# Shaping a minibinder for a bacterial phosphotransferase

A methionine, with its flexible, hydrophobic side chain, sat on a loop at one end of the binding site on this bacterial phosphotransferase. Nearby lay a nonpolar surface bordered by charged residues. A 69-residue helical minibinder was modelled against it, and all structures and binding outcomes here came from computation rather than measurement.

Target sequence: MLKPALFPNILIITGLMAAGKSSVAQAIAERLPKSVHLRGDTFRKMIVNGRAEITPELTHEALQQLSLRYRLACDACEAYADAGFTVIYQDVILGEYLDEVHTRLSRWSPGVLVLNPALDVVARRDAERRKTAYAGDWTPASLAAGLEHTPRIGLWLDTSAMTVEETADFVLRHAEATRAGAR

Starting binder: SKEILKELKEELRKDDESFFKKLVKYIAEGKLSSEELKEVVRAFAKKNGLDPYLVLTLIVIYVSIKYDD

Modelled complex:
Amino acid sequence: MLKPALFPNILIITGLMAAGKSSVAQAIAERLPKSVHLRGDTFRKMIVNGRAEITPELTHEALQQLSLRYRLACDACEAYADAGFTVIYQDVILGEYLDEVHTRLSRWSPGVLVLNPALDVVARRDAERRKTAYAGDWTPASLAAGLEHTPRIGLWLDTSAMTVEETADFVLRHAEATRAGAR
Amino acid sequence: SKEILKELKEELRKDDESFFKKLVKYIAEGKLSSEELKEVVRAFAKKNGLDPYLVLTLIVIYVSIKYDD
Repeated sequence: MLKPALFPNILIITGLMAAGKSSVAQAIAERLPKSVHLRGDTFRKMIVNGRAEITPELTHEALQQLSLRYRLACDACEAYADAGFTVIYQDVILGEYLDEVHTRLSRWSPGVLVLNPALDVVARRDAERRKTAYAGDWTPASLAAGLEHTPRIGLWLDTSAMTVEETADFVLRHAEATRAGAR
Repeated sequence: SKEILKELKEELRKDDESFFKKLVKYIAEGKLSSEELKEVVRAFAKKNGLDPYLVLTLIVIYVSIKYDD
């Protein structure tokens, strides 16, 4: 297989919960000849003690650990890209953090993919995939508030009518669109 | 639901930890509108001297991490 000529060396994939980020990131990586699926949550999970996961720790420590997670992931992206891999960086990156991460990787002219299916579709897909993924009926319409202040960088893709495989194929065909709005 | 909004605001007056646990639960159960979430986040942010947009972003990120892969 060959890497598409316009495909970025680093592709950032973000979105709300249950948007299919991990599955899509994996499917894209599998279609590339020399690729890494970099799961940003790995760096949070490496913290054995003192992990600031849950509020009320929306404090200095929680902010520092979130920034540290993104910094470590970006450093790993750059290391793999320097070694000649195409990096598919999958994480939850919303609000001003998307601009921060995008800017931090700017020497690579990274692509951004925001998975943005309709929220009722997200709830249905999660229920079909796992019976226990969420406590009770999950329709997180309120979480759309987190996207309202997220910069419109890259490709914002409504995947409501798309499979994971169709999404991956689409992104490979339209790789230049992932750089839309980049500086 | 206005009842849930009143409950969350009352809980915030007592204890930030209890407030946040209930907030995350109600988000996960789909019992808050986007506007209700913004309103309680503004109240929490004001109480704690924080930027409400940053707090909102952090809450959405942490809920997404907890319930996503």

The binder's fourth helix supplied most of the starting interface, reaching target M17, V92, L94 and L143. Each round altered the best design so far and was compared with it.

## Round 1

With E17D, L37I and V55S, predicted affinity fell. In the binder's second helix, the shorter D17 lost the hold E17 had on target P56. I37 still met target S142, while S55 gave up a faint contact with target L58. The binder shifted and lost its K38 salt bridge to target E148, though no single change could be blamed.

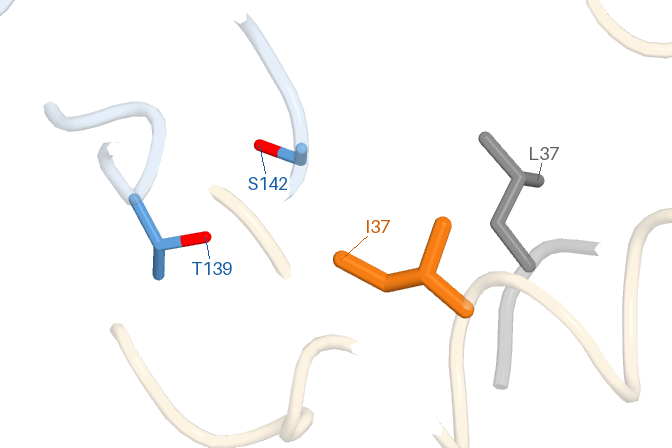
L37I near target T139 and S142, with the old side chain gray, the new one orange and target residues blue. Throughout, dashed lines are the polar contacts of just the one model drawn; the text follows the consensus of the predictions, so the two can differ.

## Round 2

G30D, S34D and S64L underperformed badly in silico, leaving no reliable binding pose. Binder S64, in the fourth helix, had hydrogen-bonded to the backbone of target M17 and touched V92, and leucine may have been too large there. Replacing the loop glycine or placing a charge at binder position 34, beside target S142, could also have hurt.

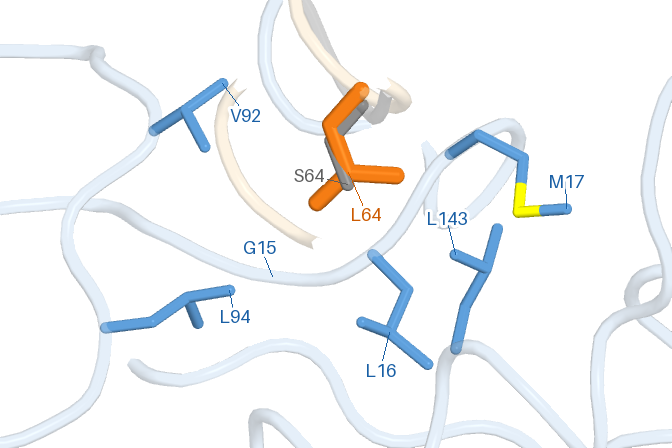
S64L among target L16, M17, V92 and L143.

## Round 3

The pair I61W and K66V sent predicted affinity down sharply, and the model could not place the binder with confidence. Binder I61 had nestled among target L66, V92, L94 and Y97, whereas K66 had no stable partner. Tryptophan probably overfilled that hydrophobic pocket, although it was not tested alone.

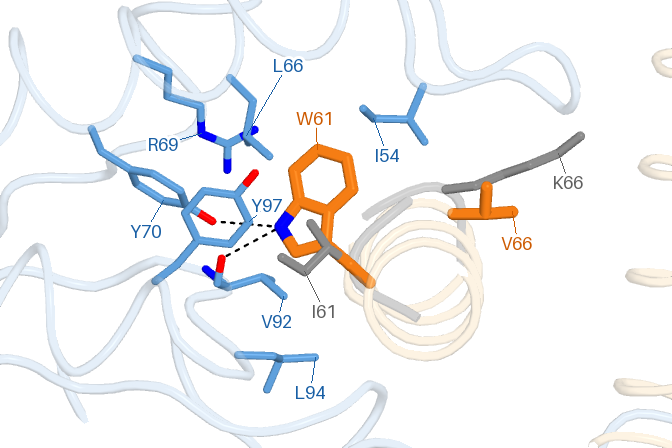
I61W and K66V, with target L66, V92, L94 and Y97.

## Round 4

L56V alone lowered predicted affinity. This fourth-helix position still touched target A145, but binder S64 lost its packing and hydrogen bond with target M17. Valine is shorter than leucine and less comfortable in a helix, so it may have subtly changed how the helix sat.

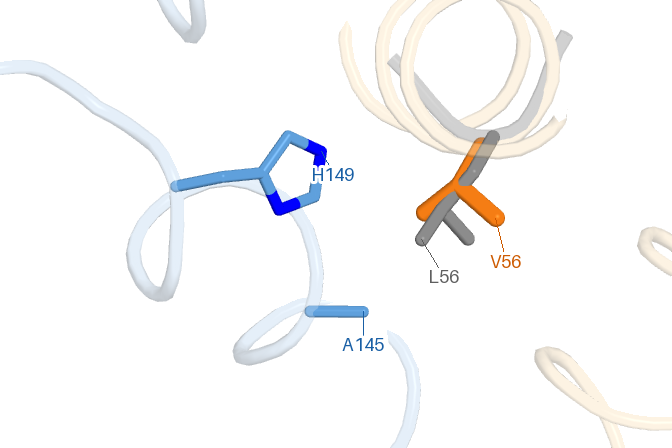
L56V beside target A145 and H149.

## Round 5

After G30N and K38N, predicted affinity dropped steeply and no dependable pose emerged. Binder K38, in the third helix, had lain against target A145 and paired with E148, a salt bridge that neutral asparagine cannot make. Binder G30 had no lasting target contact, but glycine may have helped its loop turn.

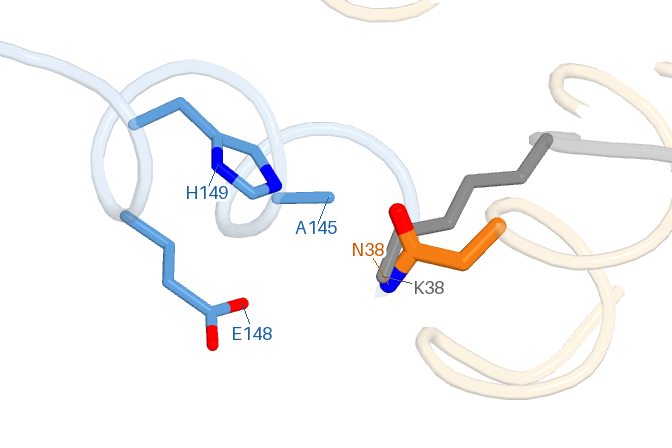
K38N near target A145, E148 and H149.

## Round 6

A design carrying S34G, L56N and I61A underperformed by a wide margin in silico, with its placement uncertain. Alanine presumably underfilled the pocket by target V92 and L94, while asparagine replaced a hydrophobic contact with target A145. Glycine might also have loosened the binder's third helix.

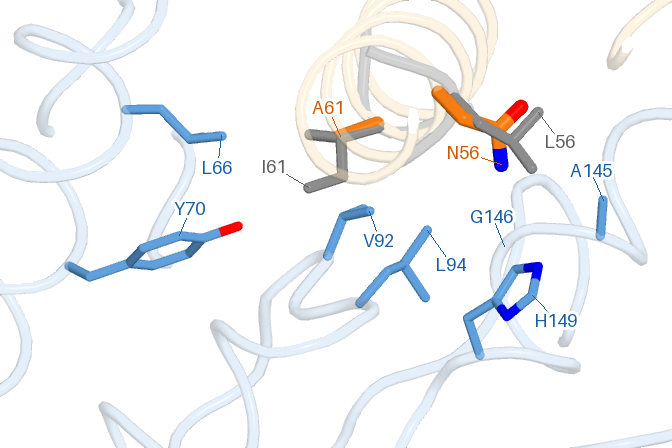
I61A and L56N, with target L66, V92, L94 and A145.

## Round 7

Predicted affinity declined with L50Y, L58F and I65A. Binder Y50, on a loop, reached target T59 and H60, and F58 met target I54, A62, L63 and L66 while leaving Y97. However, A65 only grazed target R44 and lost the V92 contact that isoleucine had made. The new aromatic contacts may not have repaid that loss and the missing hydrogen bond from binder S64.

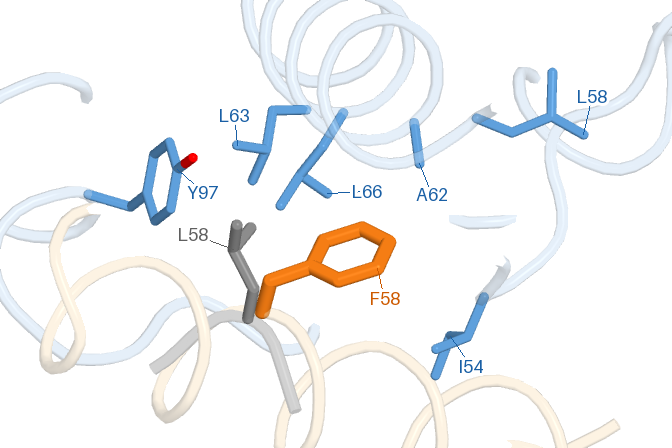
L58F among target I54, A62, L63 and L66.

## Round 8

D68W left predicted affinity about level. Near the binder's C-terminus, aspartate had formed a salt bridge with target K21. Tryptophan gave this up, stayed against target M17 and reached D126 and R130. Its broader surface perhaps offset the lost charge pair and the contacts that slipped along the fourth helix. The change was not kept.

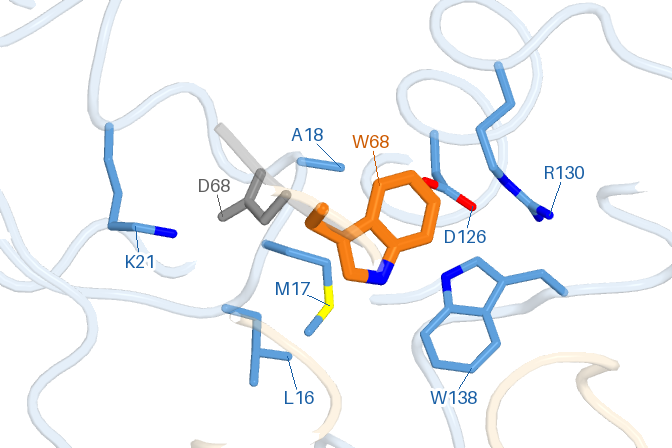
D68W near target M17, K21, D126 and R130.

## Round 9

Combining E17P and L56Y caused a large fall in predicted affinity, and no convincing complex formed. Binder E17 had touched target P56, and binder L56 had touched target A145. Proline could have disrupted the second helix, and tyrosine may have been too bulky for a place that suited leucine.

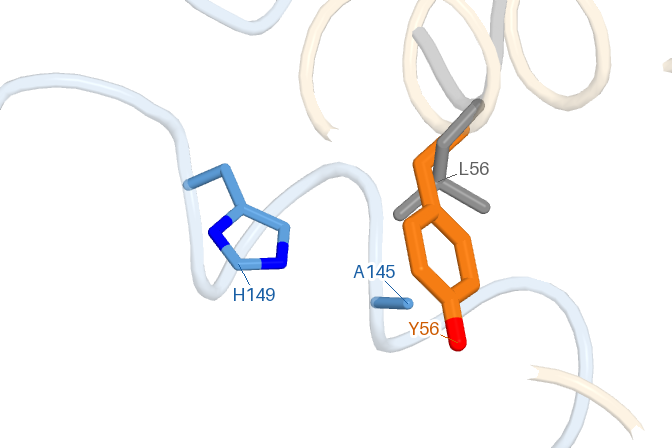
L56Y beside target A145 and H149.

## Round 10

E17M and A28G, both in the second helix, performed about as well in silico as the starting design, which remained the best design so far. Methionine touched target P56 as glutamate had, suggesting that this contact needed no charge. Binder G28 merely brushed target W138.

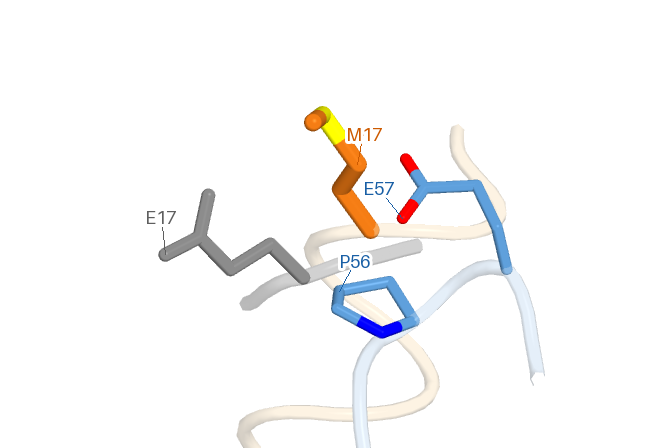
E17M near target P56 and E57.

## Round 11

With S64V and I65E, predicted affinity rose, and both changes were carried forward. Binder V64 lacked serine's hydrogen bond but added target L16 to its contacts with M17 and V92. Compact valine apparently fitted where the longer leucine may not have.

Binder E65 preserved isoleucine's packing against target R44 and V92 and added salt bridges to R44 and R69. Glutamate suits such a boundary because its carbon stem can lie on a nonpolar surface while its tip meets arginines. This plausibly outweighed repulsion from nearby target D91, although the two changes were never separated.

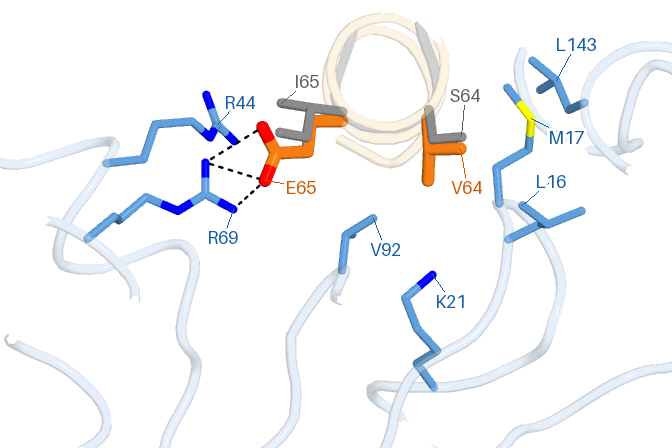
S64V and I65E among target L16, M17, R44, R69 and V92.

## Round 12

Predicted affinity held roughly steady with L37F, F44Y and V60S, and none was retained from this round. In the third helix, F37 and Y44 kept their predecessors' contacts with target S142 and P56. Binder S60 only skimmed target L94, L143 and G146, where valine had packed. The contacts did not explain why that loss cost so little.

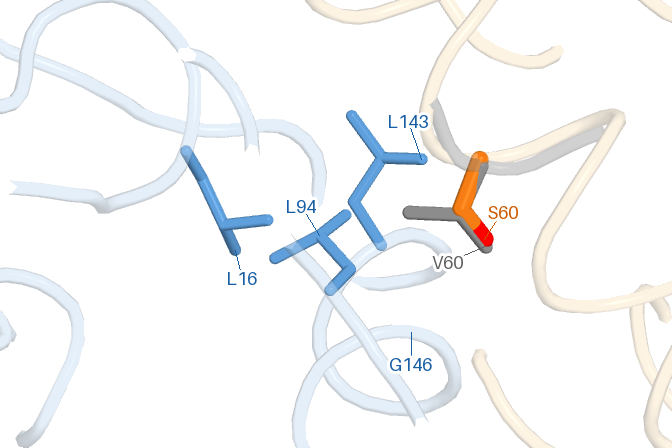
V60S facing target L94, L143 and G146.

## Round 13

Y53R made no clear difference to predicted affinity and was set aside. In the fourth helix, tyrosine had rested against target H149, which arginine scarcely reached. The aromatic contact therefore seemed dispensable.

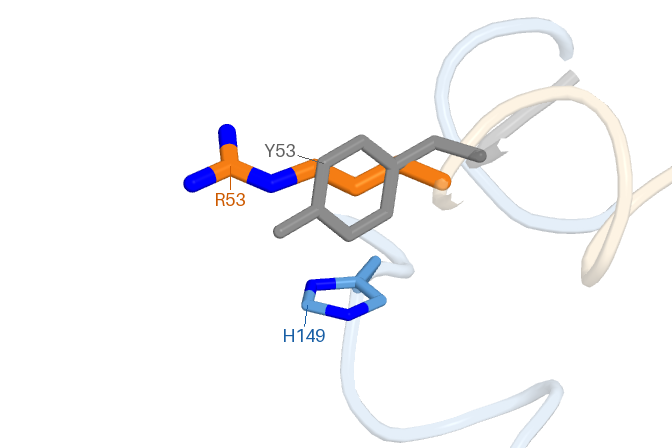
Y53R beside target H149.

## Round 14

Together, S34A, F44Y and Y53K outperformed the best design so far in silico and were adopted. Binder A34 lost serine's hydrogen bonds to the backbone of target A141 and S142, Y44 touched target P56 more lightly than phenylalanine had, and K53 maintained contact with target H149.

These local contacts did not explain the gain. Alanine may have stabilized the third helix, or contacts elsewhere may have helped: binder A28 gained a backbone hydrogen bond to target W138, and binder L58 and I61 returned to target Y97.

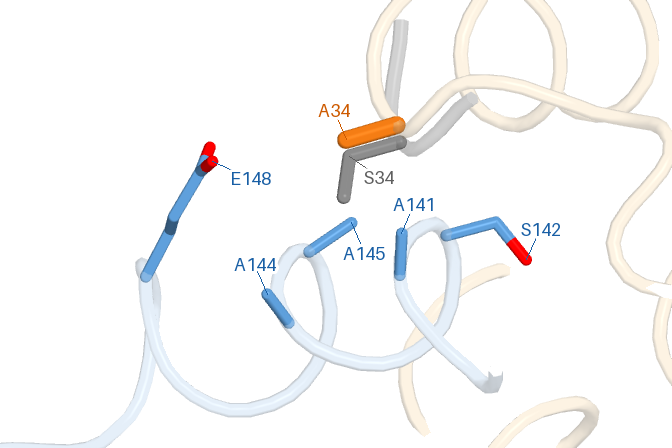
S34A near target A141, S142, A145 and E148.

## Round 15

N48V raised predicted affinity and joined the best design so far. In the third helix, asparagine had made no persistent target contact, whereas valine packed against target P56 and T59. A small hydrophobic side chain likely suited the proline ring and threonine methyl group. The binder also shifted, bringing its L12 and D15 onto target P56 and hydrogen-bonding D15 to the backbone of target E57.

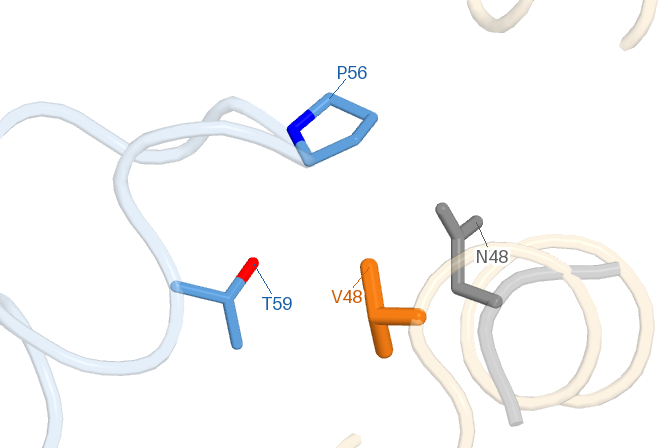
N48V against target P56 and T59.

## Round 16

F19Y, L54I and L58Y cut predicted affinity heavily. Binder Y19 lost a light contact with target I54, and binder I54 held target L63 but released Y97. Binder Y58 kept leucine's partners and added target L66, yet binder L12 and D15 lost interactions with target P56 and E57. As with phenylalanine earlier, an aromatic ring at position 58 may have disturbed the fit, though neither was tested alone.

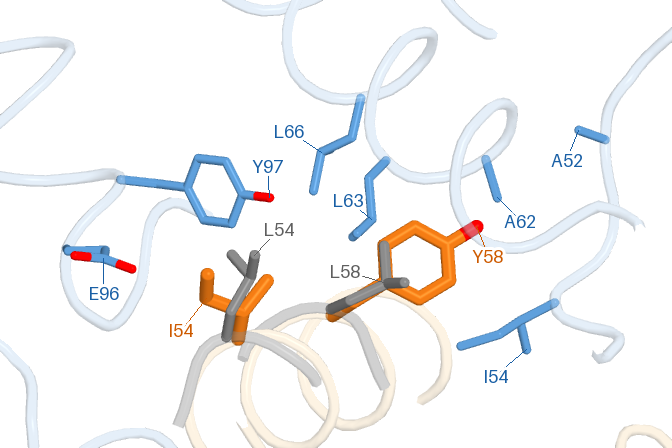
L58Y and L54I among target I54, A62, L63, L66 and Y97.

## The final design

The best design overall came from round 15 and carried S34A, F44Y, N48V, Y53K, S64V and I65E. It far outperformed the start in silico, with a confidently modelled interface.

Final binder: SKEILKELKEELRKDDESFFKKLVKYIAEGKLSAEELKEVVRAYAKKVGLDPKLVLTLIVIYVVEKYDD

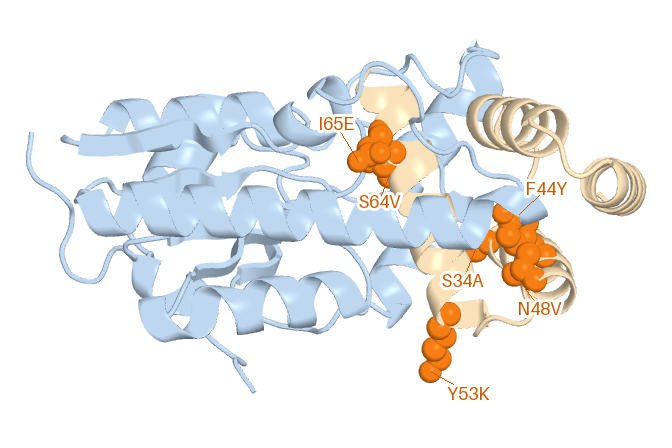
The final complex, with the target pale blue, the binder pale orange and side chains that differ from the start as orange spheres.

## What this target wants

The predictions favored a helix presenting medium-sized aliphatic side chains: binder I61 in the pocket of target L66, V92, L94 and Y97, V64 against target L16 and M17, L56 on target A145, and L54 and L58 by target L63. Binder V48 extended this packing to target P56 and T59, alongside Y44.

At the edges, the favored design matched charges, with binder E65 between target R44 and R69 and binder K38 opposite target E148. Binder positions 53 and 68 tolerated quite different side chains.

The predictions disfavored shortening binder L56 to valine. They also argued against aromatics at binder positions 56, 58 and 61, alanine at 61 or 65, leucine at 64, proline at 17, and replacing G30 or K38, though these warnings all came from combined changes.